# Fitting a minibinder to an F420-dependent oxidoreductase

The starting design was an 83-residue minibinder that laid its first helix against a TIGR03668 family PPOX class F420-dependent oxidoreductase from a Chloroflexota bacterium. All structures and changes in binding described here were computed, not measured.

Target sequence: MISEPELAFVLEQRVAHLATADAAGRPHVVPVCFAITEGCFWIPIDEKPKRTLRLRRLQNIEENSAVGLIFDHYDDDDWSRLGWLMVSGQAAIIEAGDEHRRAIAGLRERYRQYREMALEERPVIKVTPERVTSWGTLSA

Starting binder: QSFLDPRSQEEREEQRRRKRLRRAQLFYHRVTVAAREGNAAKIEALISEFEAREPDSESARTALRLARETLEEVRRRNRERAQ

Backbone model:
């Protein structure tokens, strides 16, 4: 599915943007950290909902599992270096188990800040890609 | 970069670590592509090249372990087809 140049581009990025929608199709977009392993993207929950509200991205995924991720590079000095990669796929909320533990390990490899965060007590969003589309310059 | 700026040194070390992880992940991706093709010889070549060029690190050791497990699985499937 993802090609080697596409994967190289993704791995260079520190932030992606996750698009979700509710059952009525209302969109929501948030910045996310991520890991990629086993052909999937793994997105941590690194903030708590305020009071009793569940995070919008989790509510949306429960209502509508279709999601998008976009990775992009912007270079103000040279627009011939612009590029982006978009993933369409299905999201699942993973609460525990071997997948959950491996996802957290991958996230801690990419983001040292997560080593001191209690990610084990939180879900991880698993995005299974269905389509990968790219544009522009993906090489560094 | 100033010799007396340990935070800048830590940033450079962290960037090197991230690059090692990225290279290890790209290496293992190539292994999985070859594995889908049943191409054990390609996996052997990828491992040999990676070992020859990549400095020792936790990321490299993990990727090599996974690659060798993948190689043995492909070899096992190939032997079973030959029977």
């Amino acid at each position: 599915m993802i090609s080697e140049p596409e994967l190289a581009f993704v791995l260079e990025q520190r932030v992606a943007h996750l698009a979700t929608a509710d059952a009525a199709g209302r969109p929501h977009v948030v910045p996310v950290c991520f890991a990629i392993t086993e052909g999937c993207f793994w997105i941590p929950i690194d903030e708590k909902p305020k009071r009793t509200l569940r995070l919008r991205r989790l509510q949306n995924i429960e209502e509508n599992s279709a999601v998008g991720l976009i990775f992009d590079h912007y270079d103000d000095d040279d627009w011939s270096r612009l590029g982006w990669l978009m993933v369409s796929g299905q999201a699942a909320i993973i609460e525990a188990g071997d997948e959950h533990r491996r996802a957290i390990a991958g996230l801690r490899e990419r983001y040292r800040q997560y080593r001191e965060m209690a990610l084990e007590e939180r879900p991880v969003i698993k995005v299974t890609p269905e389509r990968v589309t790219s544009w522009g310059t993906l090489s560094a | 970069q100033s010799f007396l700026d340990p935070r800048s040194q830590e940033e450079r070390e962290e960037q090197r670590r991230r690059k090692r992880l990225r290279r290890a992940q790209l290496f293992y991706h190539r292994v999985t592509v070859a594995a889908r093709e049943g191409n054990a010889a390609k996996i052997e070549a990828l491992i040999s090249e990676f070992e020859a060029r990549e400095p020792d690190s936790e990321s490299a050791r993990t990727a090599l372990r996974l690659a060798r497990e993948t190689l043995e699985e492909v070899r096992r499937r190939n032997r079973e087809r030959a029977q």

At the center, the binder's Leu21, Gln25 and Leu26 covered a patch that included the target's Leu7, Leu11 and Ile36. Around them, binder residues Glu14, Arg22 and Arg30 formed salt bridges.

## Round 1: E14A, R22E, R30I

The binder's Glu14, Arg22 and Arg30 had paired with the target's Arg112, Glu12 and Glu4, respectively. With all three replaced, predicted binding was greatly reduced, and the binder could not be placed reliably. Losing those salt bridges while putting a negative charge beside Glu12 probably explained the drop.

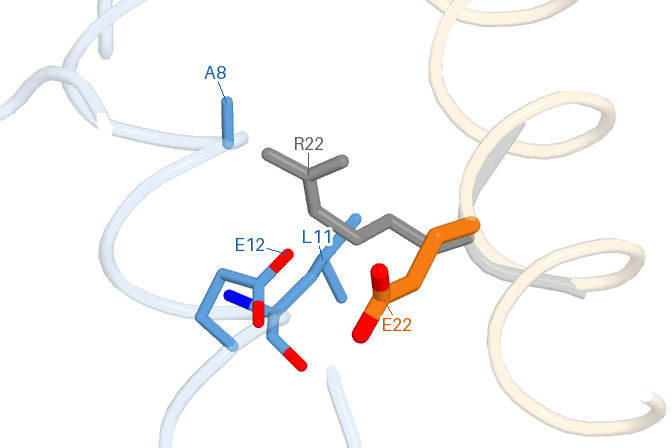
R22E overlaid on the earlier pose near target Ala8, Leu11 and Glu12, with the old side chain gray, the new one orange and target residues blue. The close-ups each come from a single predicted structure, whose polar contacts are dashed; the discussion ignores those that don't recur across predictions.

## Round 2: R18K, L26V, R30E

Binder Arg18 had rested against target Arg14, Leu26 against Leu7, Ala8 and Leu11, and Arg30 against Glu4. The variant was a far poorer predicted binder, with no dependable pose. Valine may have fallen short of the hydrophobic patch, and glutamate may have repelled Glu4.

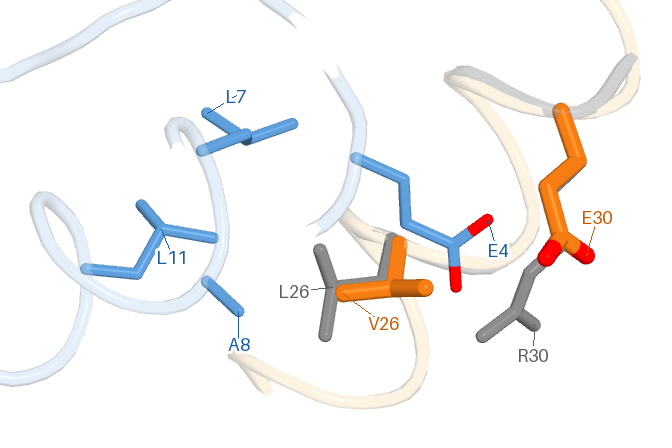
L26V and R30E overlaid on the earlier pose, with target Glu4, Leu7, Ala8 and Leu11.

## Round 3: R17M, R18K, R30I

The binder's Arg17 had touched target Arg112 and hydrogen-bonded to the Glu109 backbone, while Arg18 and Arg30 met target Arg14 and Glu4. The modelled interaction got much weaker, leaving the starting design as the running best. No clear pose emerged, but methionine and isoleucine lack arginine's polar end, a plausible cost.

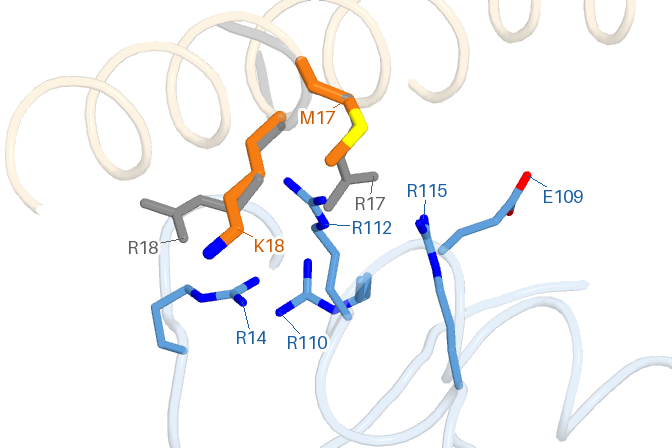
R17M and R18K overlaid on the earlier pose, near target Arg14, Glu109 and Arg112.

## Round 4: R22T

Besides its salt bridge to target Glu12, binder Arg22 had contacted Leu11 and hydrogen-bonded to the Ala8 backbone. Threonine improved predicted binding, and this design became the running best.

Thr22 kept only the Leu11 contact, while binder Arg36 newly reached target Met1. These contacts did not readily explain the gain.

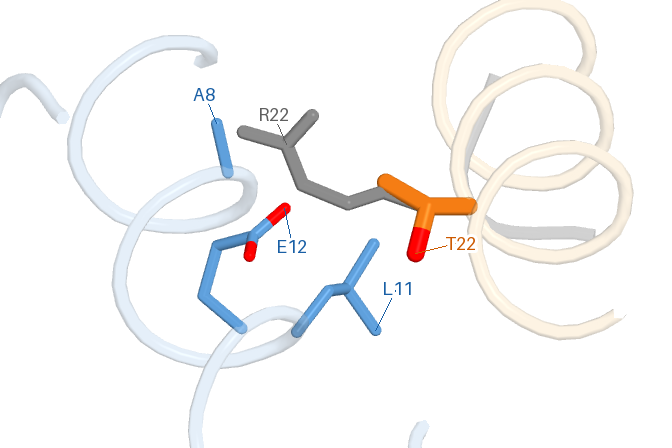
R22T beside target Ala8, Leu11 and Glu12.

## Round 5: Q25F, R30K, E58D

Binder Gln25 had touched target Leu11 and hydrogen-bonded to the Ile36 backbone, Arg30 had paired with Glu4, and Glu58 had no regular partner. Together, the replacements were predicted to destabilize the complex severely. The pose was uncertain, though phenylalanine may have been too bulky for this central site.

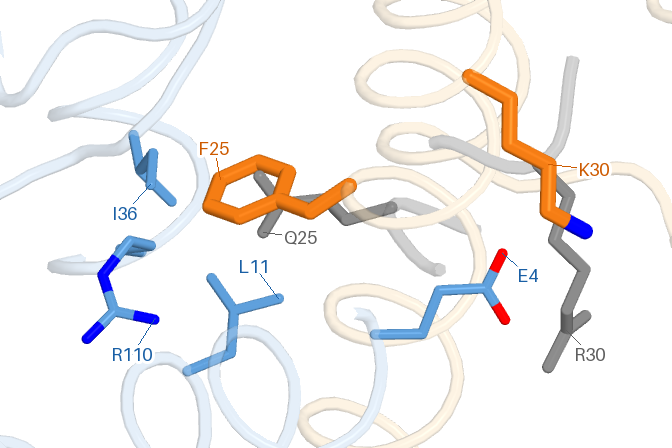
Q25F and R30K with target Glu4, Leu11, Ile36 and Arg110.

## Round 6: H29D, R30L, R36E

These binder positions faced the beginning of the target chain: His29 met Ile2, Glu4 and Leu7, Arg30 met Glu4, and Arg36 met Met1. Predicted binding fell sharply, and no trustworthy placement remained. Adding an aspartate near Glu4 while removing its positive partner probably created repulsion.

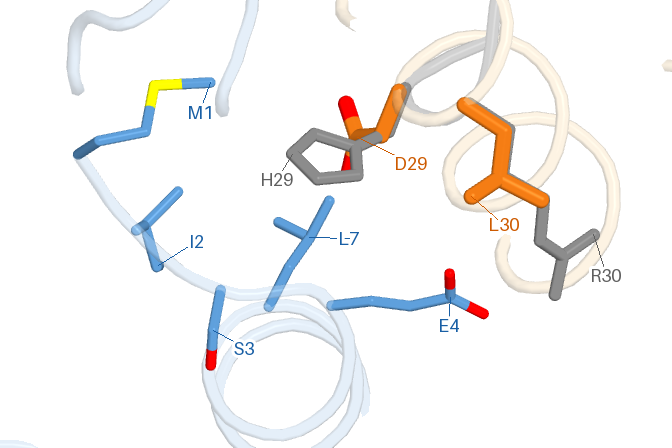
H29D and R30L overlaid on the earlier pose, near target Ile2, Glu4 and Leu7.

## Round 7: L21Y, Q25V, T32R

The binder's Leu21 had leaned on target Glu109 and Arg110, Gln25 had engaged Leu11 and Ile36, and Thr32 had no lasting contact. The modelled interaction got stronger, and all three replacements joined Thr22 in the running best.

The binder shifted. Tyr21 kept leucine's partners, added target Gly106 and took over hydrogen bonding to the Ile36 backbone. Val25 nestled among target Leu7, Leu11 and Ile36, whereas Arg32 only grazed the surface. Binder Glu14 and Arg17 gained salt bridges to target Arg115 and Glu109, although Arg17 lost its backbone hydrogen bond. Better central packing was a likely cause, but no replacement was tested alone.

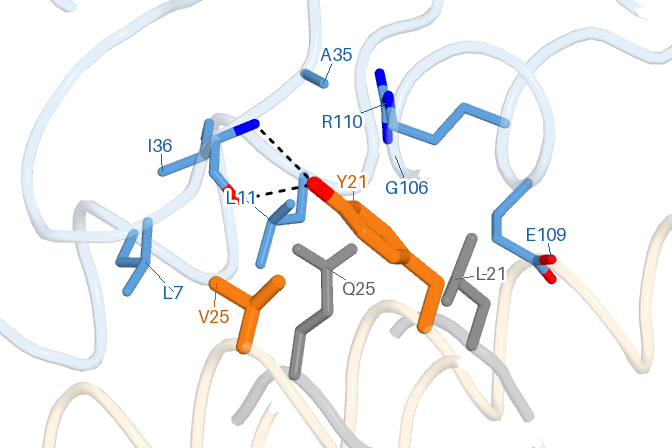
L21Y and Q25V among target Leu7, Leu11, Ile36, Gly106, Glu109 and Arg110.

## Round 8: V25A, L26K, E72A

Binder Val25 and Leu26 had both covered target Leu7 and Leu11, while Glu72 lay outside the interface. The result was a much poorer predicted binder with an unresolved pose. Alanine probably left a gap, and lysine would have brought a charge onto a greasy surface.

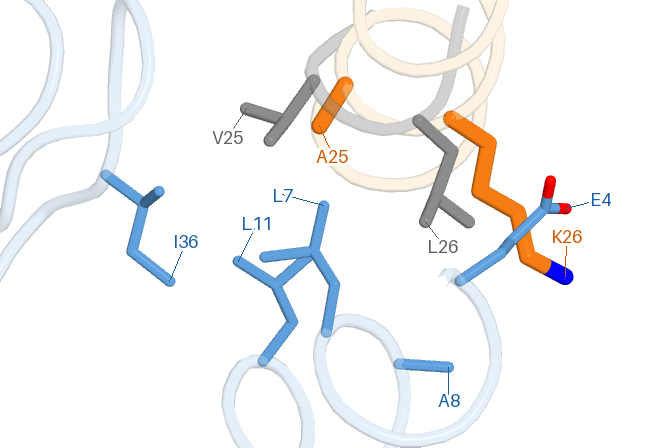
V25A and L26K overlaid on the earlier pose, near target Leu7, Leu11 and Ile36.

## Round 9: Y28E

The binder's Tyr28 had lain against target Glu38. Predicted binding was essentially unchanged, so the replacement was not kept. Glu28 hydrogen-bonded to target Thr37 and the Glu38 backbone, perhaps just compensating for the lost ring contact.

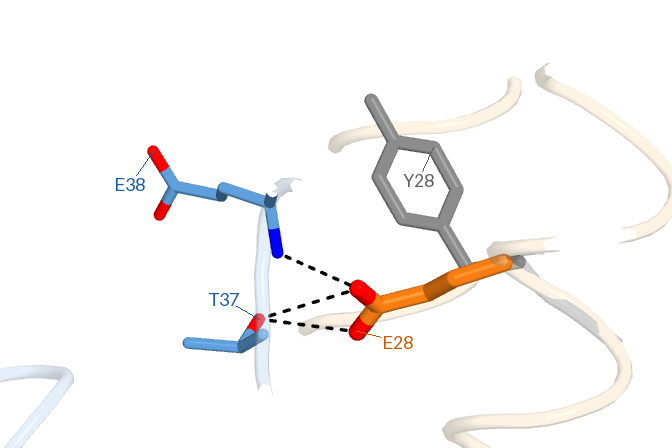
Y28E beside target Thr37 and Glu38.

## Round 10: T22R

Binder Thr22 had touched only target Leu11. Restoring arginine left the modelled interaction about as strong, and the running best retained threonine. The salt bridge to target Glu12 returned, but binder Val25 lost contact with Ile36, possibly an even trade. Set beside round 4, this suggested that the preference at position 22 depended on its neighbors.

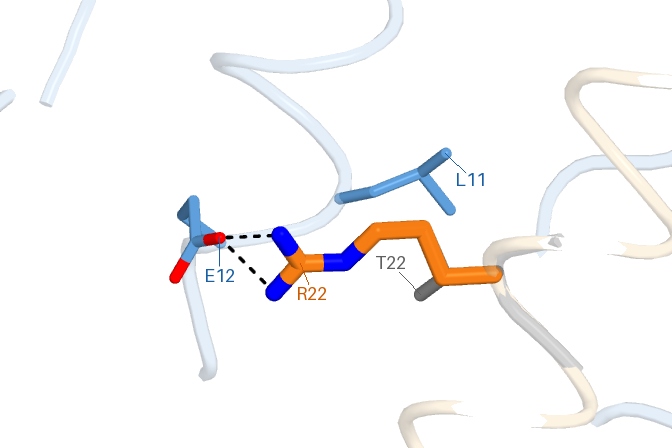
T22R beside target Leu11 and Glu12.

## Round 11: T62S

Thr62, on the binder's third helix, had only brushed target Arg102. Serine made no real difference to predicted binding and was not carried forward. It had no persistent contact, while binder Leu26 picked up target Ala8. Threonine's methyl group apparently mattered little here.

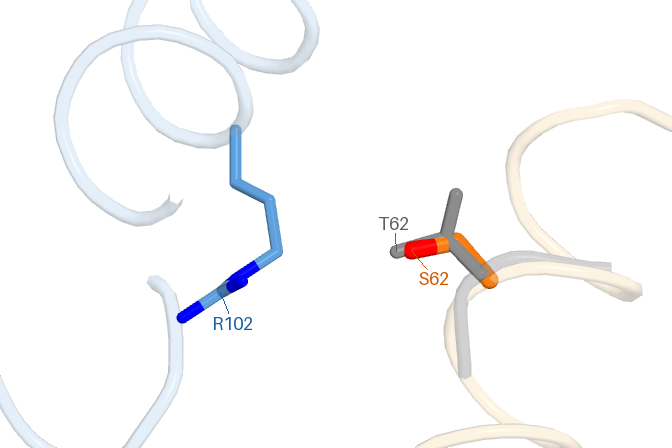
T62S near target Arg102.

## Round 12: Y21N, R36A, E58D, L66N

Binder Tyr21 had spanned target Ile36, Gly106, Glu109 and Arg110. Farther out, Arg36 and Leu66 had touched target Met1 and Glu38, and Glu58 had sat near the like-charged Glu109. This combination reduced predicted binding.

In a shifted pose, Asn21 hydrogen-bonded to target Glu12 and Ala36 met Ala105. Asp58 and Asn66 had no stable partners, and binder Arg17 lost its salt bridge. Removing the central ring may have let the helix slide.

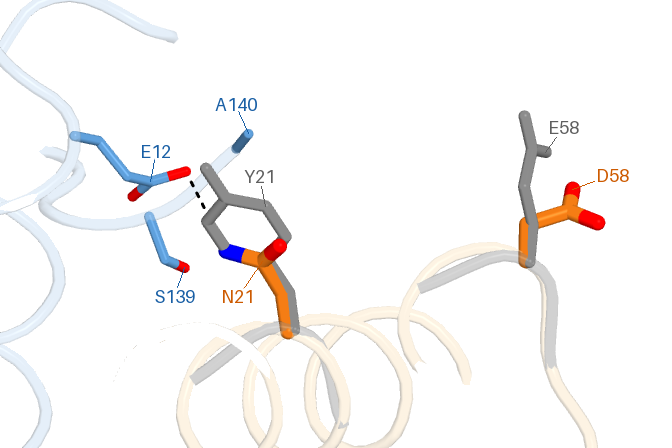
Y21N and E58D, with the old binder overlaid on the new pose and target Glu12, Ser139 and Ala140 drawn.

## Round 13: R18W, R32N, R36V, L66Y

The binder's Arg18 had contacted target Arg14 and Arg110, while Arg32, Arg36 and Leu66 lined the edge around target Met1 and Glu38. The modelled interaction became far weaker.

The new side chains kept largely the same partners, so their contacts explained little. Binder Thr22 and Arg30 did lose packing against target Leu11 and Glu4, hinting at a poorer seat for the helix.

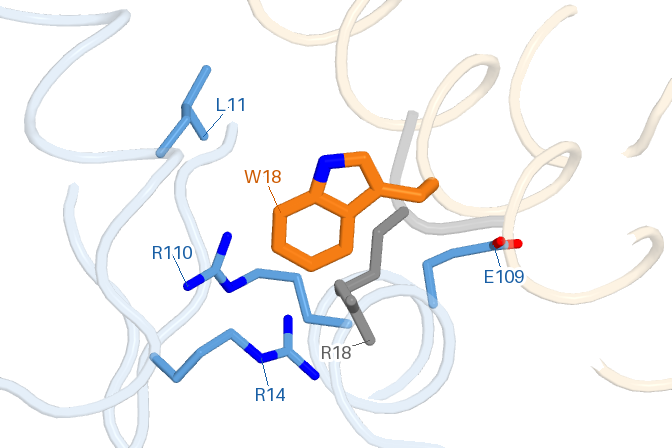
R18W with target Leu11, Arg14, Glu109 and Arg110.

## Round 14: V25I, H29K, R30E, S59N

Binder Val25 had occupied the hydrophobic patch, and His29 had hydrogen-bonded to the target's Ile2 backbone. Arg30 had paired with target Glu4, and Ser59 had skimmed Glu109. The set was predicted to destabilize the complex greatly, and it yielded no reliable pose. Charge reversal beside Glu4 was again a suspect, though the other changes could have contributed.

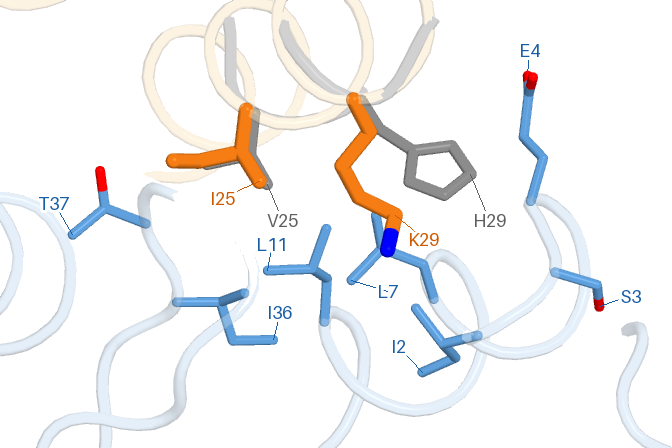
H29K and V25I overlaid on the earlier pose, near target Ile2, Glu4, Leu7, Leu11 and Ile36.

## Round 15: E58Y

The binder's Glu58 had sat close to another negative charge, target Glu109. With tyrosine there, predicted binding stayed about level, and the round 7 design remained the running best. Tyr58 contacted target Ala105, but neither that nor removing the charge seemed to matter much.

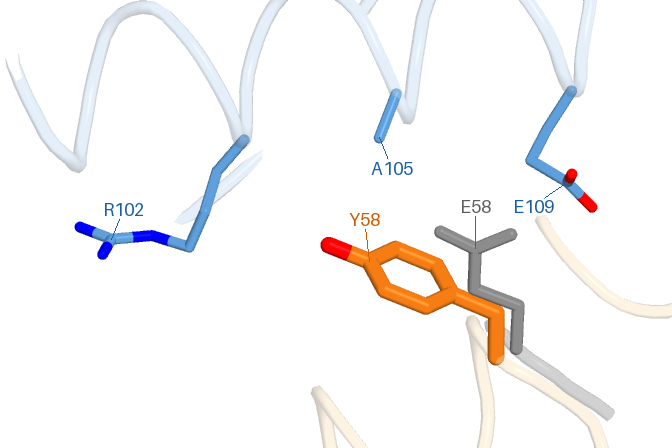
E58Y near target Arg102, Ala105 and Glu109.

## Round 16: R20A, Y21F, T22R, Y28E

Binder Arg20 had no consistent partner, Tyr21 had hydrogen-bonded to target Ile36, and Thr22 and Tyr28 had touched target Leu11 and Glu38. The variant was a better predicted binder and became the running best.

Phe21 gave up the hydrogen bond but kept the ring's packing and added target Ala35, suggesting that the hydroxyl was dispensable. Arg22 engaged target Ala8, Leu11 and Glu12, and Glu28 bonded to Thr37 and the Glu38 backbone. Binder Glu58 gained a salt bridge to target Arg101, while Arg17 lost its bridge to Glu109. Since T22R and Y28E had each been neutral alone, the gain may have come from the other replacements or from the combination.

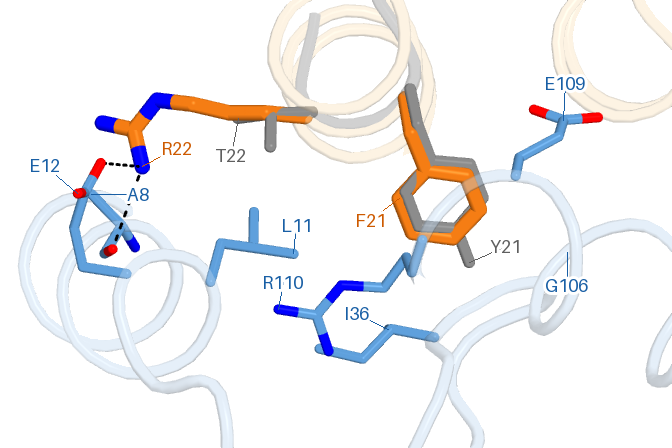
Y21F and T22R with target Ala8, Leu11, Glu12, Ile36, Gly106, Glu109 and Arg110.

## What this target wants from a binder

The round 16 design was the best overall, and a far better predicted binder than the start. It carried R20A, L21F, Q25V, Y28E and T32R.

Final binder: QSFLDPRSQEEREEQRRRKAFRRAVLFEHRVRVAAREGNAAKIEALISEFEAREPDSESARTALRLARETLEEVRRRNRERAQ

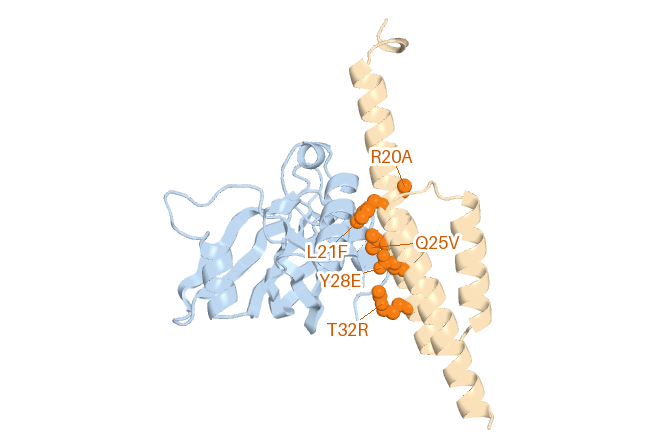
The final complex, with the target pale blue, the binder pale orange and side chains that differ from the start as orange spheres.

The predictions favored a hydrophobic center on the binder's first helix: an aromatic ring at 21 against target Gly106, Glu109 and Arg110, with valine at 25 and leucine at 26 over target Leu7 and Leu11. Around it, they favored keeping binder His29 beside target Ile2, and Arg30 paired with Glu4. Every variant that replaced Arg30 fared far worse, though each also carried other changes. Binder position 22 accepted arginine or threonine, 28 and 58 accepted glutamate or tyrosine, and 62 accepted threonine or serine.

The predictions argued against acidic side chains facing target Glu4 or Glu12, a small polar residue at binder position 21, alanine or bulkier hydrophobics in place of Val25, and a shorter or charged side chain at 26. These cautions all came from combined replacements, so the share of each remained uncertain.